How can a binder hold a surface where greasy and charged side chains sit side by side? This site on a palmitoyl-protein hydrolase from Pancrustacea mixes tryptophans and leucines, which favor burial, with arginine, lysine and histidine, which need water or a polar partner. The binder is a nanobody (VHH) with three binding loops, CDR1 to CDR3. All structures and outcomes here are computed, and none is measured.

Target sequence: MRLAFDLLKSRIESIIAKEISNGIPAQRIVLGGFSQGGALALYAGLTGLYTLGGVIALSCWLPLHKEFNCSGKESVPVLQLHGDCDPVVPYRWGQLSSTTLKNSLRNHEFKTYEGLAHQSSKEELDDVKIFLSKVLKP

Starting nanobody: QVQLVETGGGLVQPGGSLKLSCAASGSSISDYFVGWYRQAPGKQRELVATMTARGGTDSEDSVKGRFTISRDNAKNTVYLQMNSLKPEDTAVYYCNAADLGWDPKEYWGQGTQVTVSS

The two are predicted to dock like this:
């Protein structure tokens, strides 16, 4: 699994590099993902080459807790969203990841959705829109 | 490959104290997230307190100031000091150790009963 994450991180960084070469500043780019994609978004967004505008982590965990070093990324806004009835990526894994992230980041939010399983909701997507409005403002 | 065994539960009067222990075997848990969860009859298992590999802690509001999680890595053991116990603290208490790496793994103990009653 480590090699798959490293390969996917490299692909994500190539995509980001292309957006930057097209004139979009890194601070205007937000990475988001759900489940394993959310774990990848945290990994790539907080340990990659670029300081992004934000990371959105849906129903996932932080896969680097032992090696996690976000030096230079402490101000990157991170929004975690997790249902408290999730049996696939247990809610407690989101909570544990939140504890690590809040100790390392200046702009960290963890939002809980009561009764939500391993899925998205309208309330969750509305909160994502609010986050995007904040981090993508001039 | 980690086995967790909780001890220290029992019957205690309101206002009393207990210290729970969770002994890990098989592998070291010094780099793991560790935590205590509890489940009262008819209720969902809920977080009580957690500690990161680097010693950062978090706990549920209802137990803050009363319960303290700690660990002794030399003994491969996690503790929960419970003070000022209330009847609503009555539950089975479970130890959890989690390695949230690239392929996440977690381990649970079988639980220890805590009963707070006159």
């Amino acid at each position: 699994m480590r090699l798959a994450f490293d390969l996917l991180k490299s692909r994500i960084e190539s995509i980001i590099a292309k957006e930057i070469s097209n004139g979009i500043p890194a601070q205007r780019i937000v990475l988001g993902g759900f489940s394993q994609g959310g774990a990848l978004a945290l990994y790539a967004g907080l340990t990659g080459l670029y300081t992004l505008g934000g990371v959105i982590a849906l129903s996932c965990w932080l896969p680097l807790h032992k090696e996690f070093n976000c030096s230079g990324k402490e101000s990157v806004p991170v929004l975690q969203l997790h249902g408290d009835c999730d049996p696939v990526v247990p809610y407690r894994w989101g909570q544990l990841s939140s504890t690590t992230l809040k100790n390392s980041l200046r702009n960290h939010e963890f939002k809980t959705y009561e009764g939500l399983a391993h899925q998205s909701s309208k309330e969750e997507l509305d909160d994502v829109k609010i986050f995007l409005s904040k981090v993508l403002k001039p | 490959q980690v086995q967790l065994v909780e001890t220290g539960g029992g019957l205690v009067q309101p206002g009393g104290s207990l210290k729970l222990s969770c002994a890990a075997s098989g592998s070291s848990i010094s780099d793991y997230f560790v935590g205590w969860y509890r489940q009262a009859p008819g209720k969902q298992r809920e977080l009580v307190a957690t500690m990161t590999a680097r010693g950062g802690t978090d706990s549920e509001d209802s137990v803050k100031g009363r319960f303290t999680i700690s660990r002794d890595n030399a003994k491969n053991t996690v503790y929960l000091q419970m003070n000022s116990l209330k009847p609503e603290d009555t539950a089975v208490y479970y130890c959890n150790a989690a390695d949230l790496g690239w392929d996440p793994k977690e381990y649970w103990g079988q639980g220890t009963q805590v009963t707070v009653s006159s």

Numbering runs sequentially along each chain, without an antibody scheme. Every edit is to the binder, and each variant is compared with the parent, the best design so far.

## Ala53Pro

Ala53, in CDR2, has no steady contact with the target. How does Ala53Pro compare with the parent in predicted affinity?

Result: It outperforms the parent and replaces it. Pro53 only grazes target His65, so the benefit may come from proline stiffening the loop.

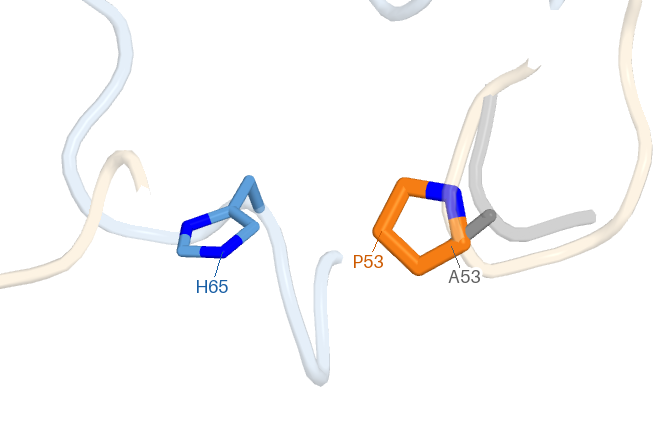
Ala53Pro near target His65, with the old side chain gray, the new one orange and target residues blue. Here and below, any dashes link polar atoms that lie close in one sampled model; only those that persist from model to model count as bonds in the text.

## Pro104Leu

Pro104, in CDR3, rests against target Trp61 and Trp93. What is the net effect of Pro104Leu?

Result: A large net loss in predicted binding, so the parent stays. Leu104 keeps only Trp93, and binder Gly101 loses its backbone hydrogen bond to Trp61. Proline probably both fits the aromatic rings and shapes the loop.

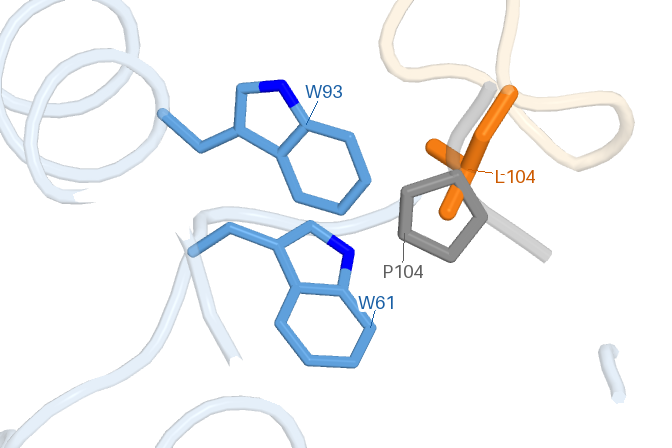
Pro104Leu beside target Trp61 and Trp93.

## Glu106Trp

Glu106, in CDR3, forms a salt bridge with target Arg92 and both touches and hydrogen-bonds to Trp93. Does binding go down after Glu106Trp?

Result: Yes, predicted binding falls sharply, and the edit is dropped. The variant has no reliable modelled placement on the target. A bulky, neutral ring cannot replace the charge pairing, which likely explains the loss.

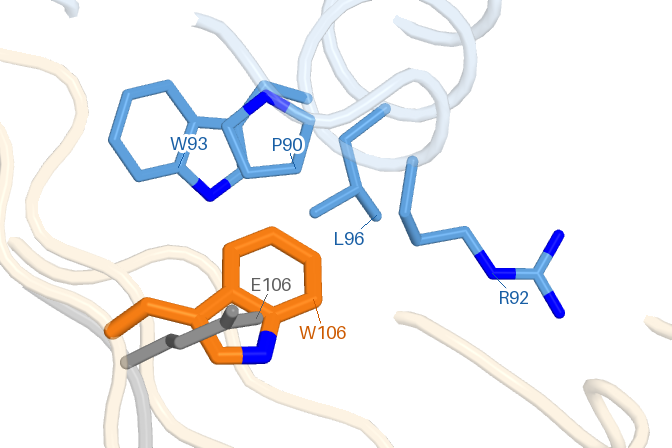
Glu106Trp with target Pro90, Arg92, Trp93 and Leu96.

## Asp31Gln + Pro104Leu

Asp31, in CDR1, lies against target Lys66, and Pro104 against the two tryptophans. Is Asp31Gln + Pro104Leu good or bad for binding?

Result: Very bad, by prediction, and neither edit is kept. Gln31 makes no lasting contact. Leu104 reaches both tryptophans this time, yet binder Gly101 again loses its bond to target Trp61. Pro104Leu alone does similar damage, so Gln31 need not be at fault.

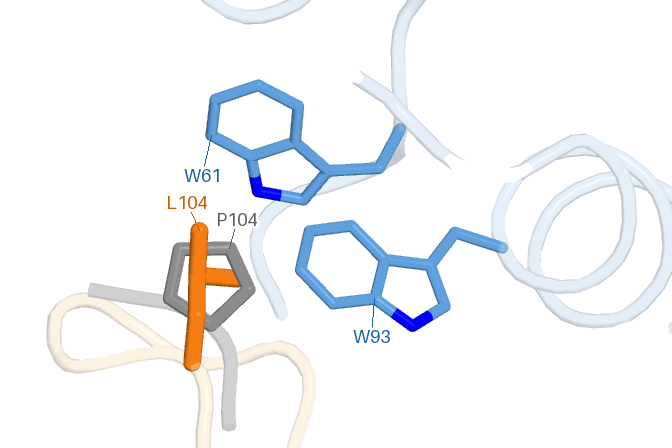
Pro104Leu, one of the two edits, with target Trp61 and Trp93.

## Phe33Ile + Gly101Val

Phe33, in CDR1, covers target His65 and Leu96, while the backbone of Gly101, in CDR3, hydrogen-bonds to Trp61 and His65. Does Phe33Ile + Gly101Val do anything to binding?

Result: Yes, it weakens predicted binding, and the parent stands. Ile33 keeps both contacts, but Val101 bonds only to Trp61, and binder Lys64 comes near the like charge of target Lys102. Losing the aromatic ring may matter, though the pair does not isolate it.

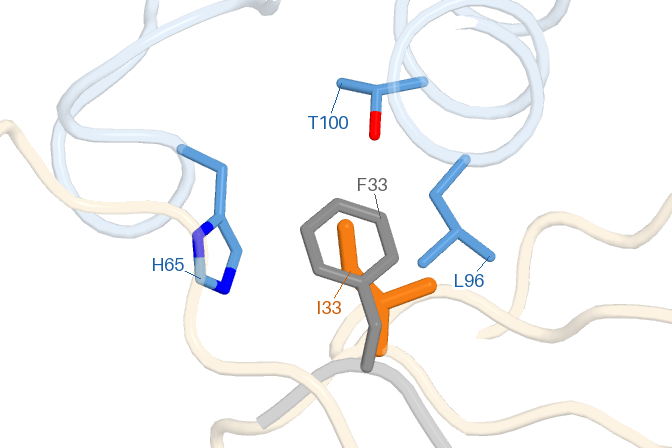
Phe33Ile with target His65, Leu96 and Thr100.

## Ala98Phe

Ala98, in CDR3, just brushes target Leu96. How does Ala98Phe measure up to the parent?

Result: It falls far short in predicted affinity and is discarded. No trustworthy bound arrangement emerges, perhaps because a phenyl ring needs more room than this position offers.

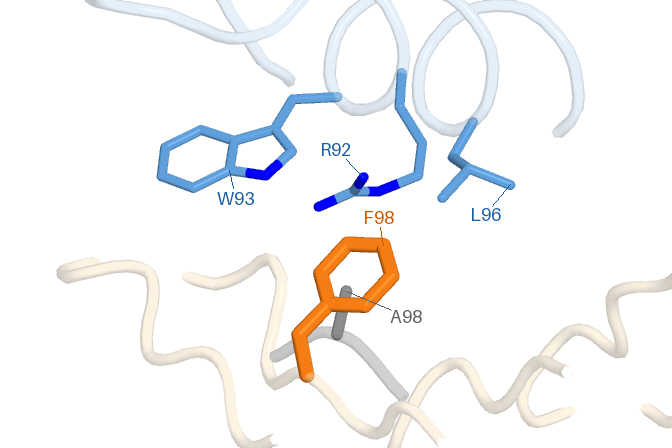
Ala98Phe near target Arg92, Trp93 and Leu96.

## Arg54Leu

Arg54, in CDR2, hydrogen-bonds to the backbone of target Phe68. What does Arg54Leu do on balance?

Result: No net effect is predicted, so Arg54 stays. Leu54 has no steady partner, and binder Asp99 loses its hydrogen bond to target His65. Binder Trp102 trades target Arg2 and Tyr43 for Gln36 and Ala39. The Phe68 bond appears dispensable.

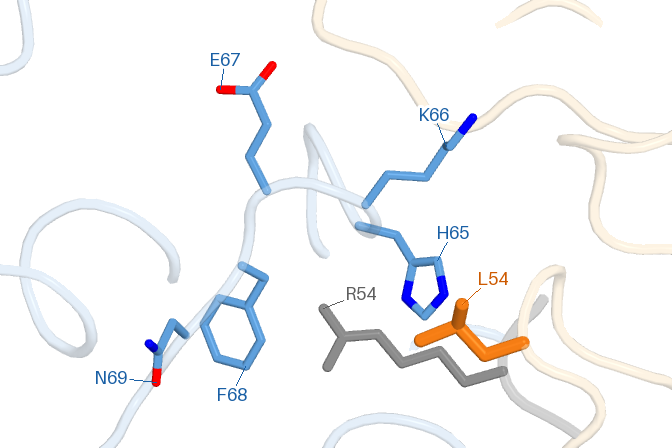
Arg54Leu beside the target stretch from His65 to Asn69.

## Leu100Thr

Leu100, in CDR3, nestles against target His65, Trp93 and Leu96, and its backbone hydrogen-bonds to His65. Does Leu100Thr lower binding?

Result: Yes, predicted binding drops steeply, and Leu100 is retained. The complex cannot be modelled with confidence. Threonine is shorter and more polar, and probably leaves this hydrophobic patch poorly covered.

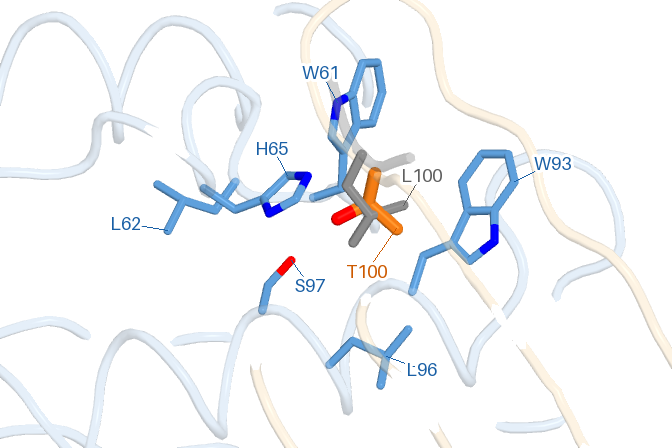
Leu100Thr among target Trp61, His65, Trp93 and Leu96.

## Asp31Thr + Arg54Tyr

Asp31 touches target Lys66, and Arg54 bonds to the backbone of target Phe68. Is Asp31Thr + Arg54Tyr good or bad?

Result: Bad for predicted binding, so the parent holds. Thr31 still touches Lys66, while Tyr54 only skims His65 and Lys66. Removing a negative charge beside the lysine may cost something, but either edit could be responsible.

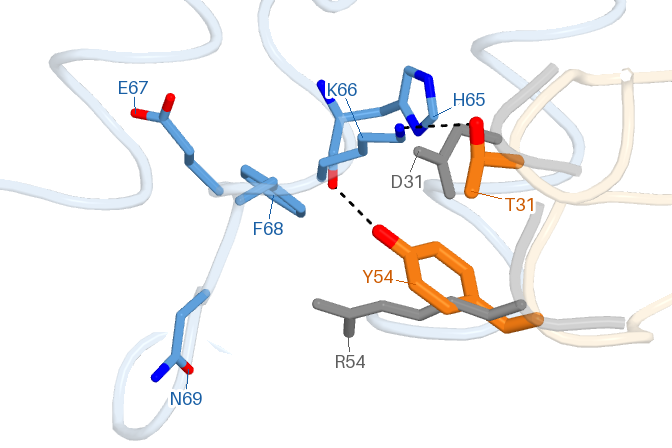
Asp31Thr + Arg54Tyr near target His65, Lys66 and Phe68.

## Arg54Ile

The parent's Arg54 still bonds to the backbone of target Phe68. Does Arg54Ile change binding at all?

Result: Yes, it is predicted to weaken it, and is set aside. Ile54 finds no stable contact, and binder Asp99 loses its bond to target His65. Leucine loses the same bonds without penalty, so contacts do not explain the difference. Isoleucine's branch next to the backbone may suit the loop less well.

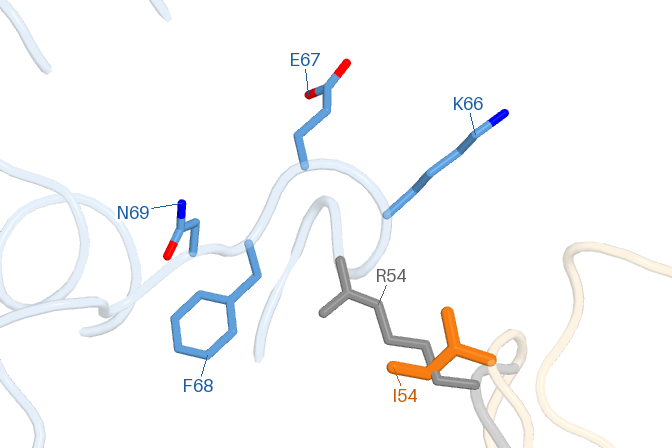
Arg54Ile beside target Lys66, Glu67, Phe68 and Asn69.

## Asp31Met + Pro53Phe

Asp31 sits against target Lys66, and Pro53 lightly touches target His65. How does Asp31Met + Pro53Phe compare with the parent?

Result: It falls short in predicted affinity and is not kept. Met31 retains Lys66, and Phe53 presses on both His65 and Lys66. The added contact may not repay the loss of aspartate's charge, proline's rigidity, or both.

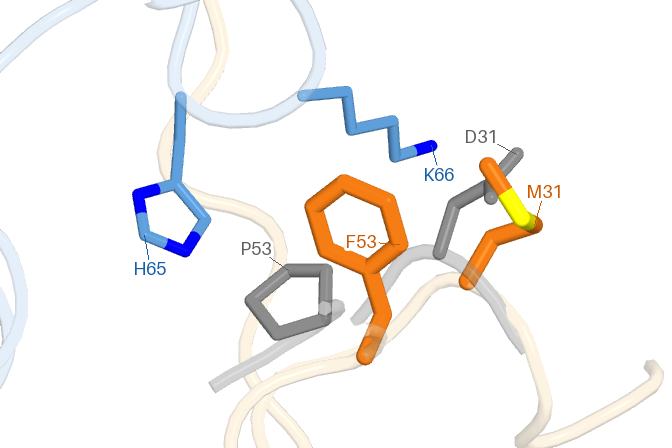
Asp31Met + Pro53Phe with target His65 and Lys66.

## Asp99Thr

Asp99, in CDR3, hydrogen-bonds to target His65. What is the net effect of Asp99Thr?

Result: A large net loss in computed binding, so Asp99 stays. Thr99 makes no steady contact, and binder Arg54 lets go of target Phe68. Arg54Leu loses both bonds harmlessly, so aspartate may matter more for loop shape or for its charge near target Lys66.

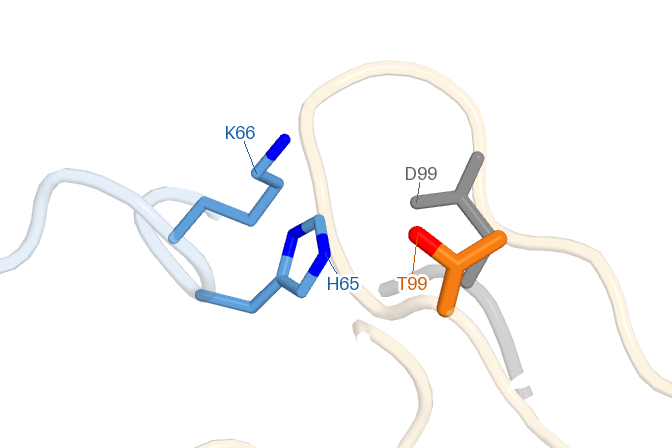
Asp99Thr near target His65 and Lys66.

## Leu100Asn

Leu100 lies against target His65, Trp93 and Leu96, with a backbone bond to His65. Does binding decline with Leu100Asn?

Result: Yes, predicted binding plunges, and the parent remains. Again no dependable complex emerges. Asparagine is close to leucine in shape, which suggests that this patch needs a nonpolar side chain.

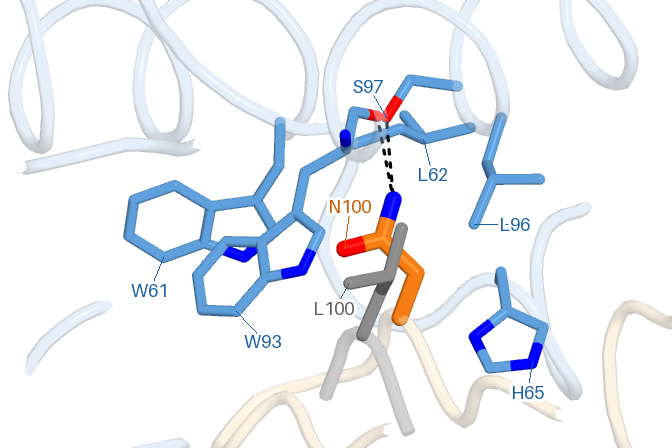
Leu100Asn among target Trp61, His65, Trp93 and Leu96.

## Phe33Tyr + Trp102Glu

Phe33 covers target His65 and Leu96. Trp102, in CDR3, spreads over target Met1, Arg2, Phe5, Tyr43, Pro63 and Leu64. Is Phe33Tyr + Trp102Glu good or bad for binding?

Result: Good, by prediction, and this variant becomes the parent. Tyr33 keeps both contacts and adds a hydrogen bond to target Thr100. Glu102 lies along target Leu3, Ala4 and Phe5 and bonds to the backbone of the last two, plausibly capping the start of a helix. Binder Leu100 gains target Trp61, while Asp99 loses its His65 bond. Neither edit can be credited alone.

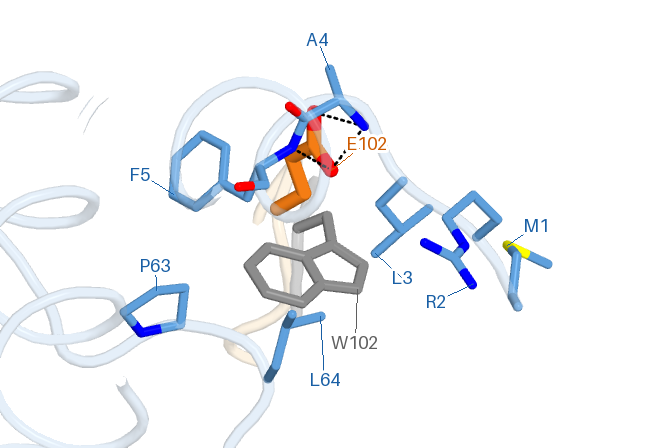
Trp102Glu, one of the two edits, with target Met1 to Phe5, Pro63 and Leu64.

## Tyr33Glu + Asp58Tyr

Tyr33 touches target His65 and Leu96 and bonds to Thr100. Asp58, in CDR2, touches target Thr99 and forms a salt bridge with Lys102. Does Tyr33Glu + Asp58Tyr affect binding?

Result: Yes, it greatly weakens predicted binding, and both edits are dropped. Glu33 keeps only Leu96, and Tyr58 only Thr99. Binder Thr52 also loses target Thr99, and Leu100 loses Trp61. A charge against a leucine is probably costly, though the lost salt bridge may contribute.

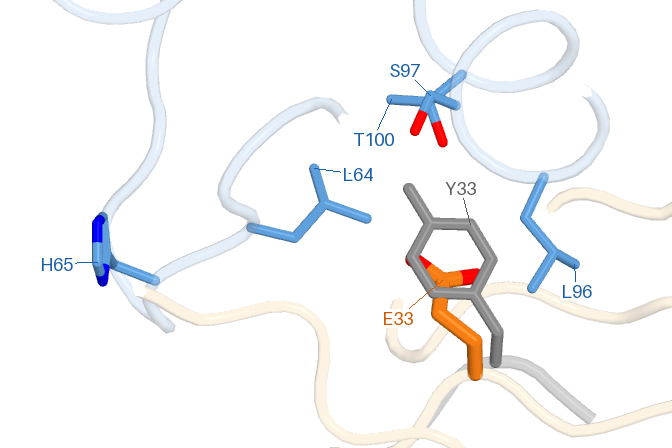
Tyr33Glu, one of the two edits, with target His65, Leu96 and Thr100.

## Gly56Val

Gly56, in CDR2, hardly reaches target Asn103. How does Gly56Val fare against the parent?

Result: It comes out ahead in predicted affinity and is carried forward. Val56 settles against target Thr99 and Asn103, likely covering helix surface that glycine leaves bare. The variant gains even though binder Arg54 loses its bond to target Phe68.

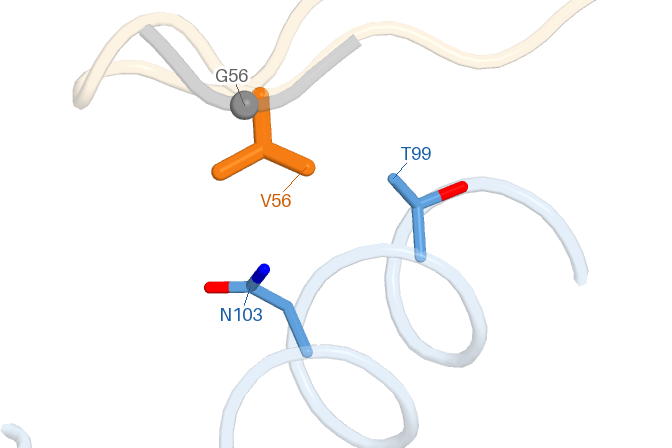
Gly56Val beside target Thr99 and Asn103.

## Gly101Ile

Gly101 hydrogen-bonds through its backbone to target Trp61. What is the overall effect of Gly101Ile?

Result: No net effect on predicted binding, so glycine stays. Ile101 makes the same bond and adds no contact, suggesting that the backbone does the work here.

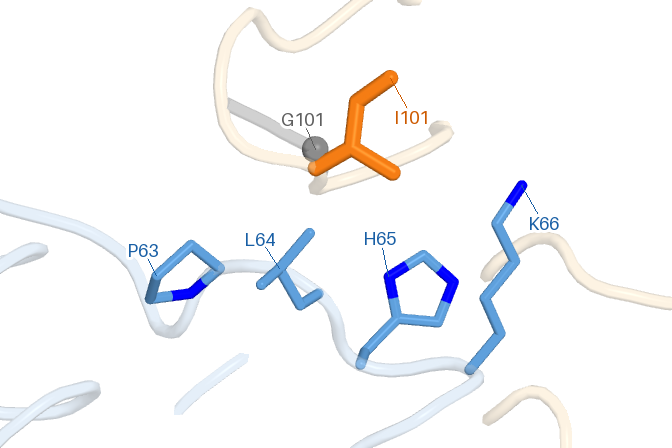
Gly101Ile near target Pro63, Leu64, His65 and Lys66.

## Asp58Thr

In this parent, Asp58 makes only glancing contact with target Thr99 and Lys102. Does binding go down after Asp58Thr?

Result: No, predicted binding stays level, and the parent is unchanged. Thr58 sits against Thr99. With the salt bridge already absent, there is probably little to lose.

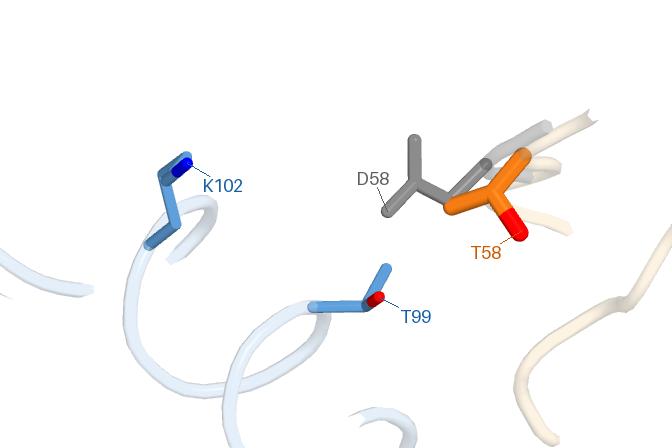
Asp58Thr with target Thr99 and Lys102.

## The design and the site

The best design carries Phe33Tyr + Ala53Pro + Gly56Val + Trp102Glu. It is predicted to bind far better than the start, with a confidently modelled interface.

Final nanobody: QVQLVETGGGLVQPGGSLKLSCAASGSSISDYYVGWYRQAPGKQRELVATMTPRGVTDSEDSVKGRFTISRDNAKNTVYLQMNSLKPEDTAVYYCNAADLGEDPKEYWGQGTQVTVSS

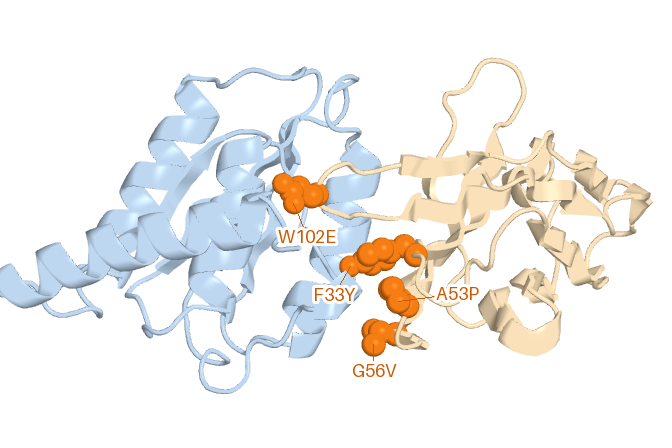
The final complex, with the target pale blue, the binder pale orange and the side chains that differ from the start as orange spheres.

What does this target want? The predictions favor nonpolar cover for target Trp61, Trp93 and Leu96, supplied by binder Leu100 and Pro104, with the backbone at binder position 101 bonded to Trp61. Beside this core they favor Glu106, paired with target Arg92 and Trp93, while framework Tyr37 and Trp108 also lean on Arg92. They favor keeping binder Asp99 too, although it has no steady contact in the final model.

Around the core, the predictions favor Pro53 by target His65 and a compact Val56 against target Thr99 and Asn103. Tyr33 and Glu102 are favored as a pair, bonding to target Thr100 and to the backbone of Ala4 and Phe5. The binder tolerates leucine at 54, threonine at 58 and isoleucine at 101, with no predicted gain.

The predictions argue against polar side chains at binder position 100, a large ring at 98 or 106, leucine at 104, threonine at 99 and isoleucine at 54. Less certainly, since these edits come only in pairs, they also argue against removing the charge at 31 or the aromatic ring at 33.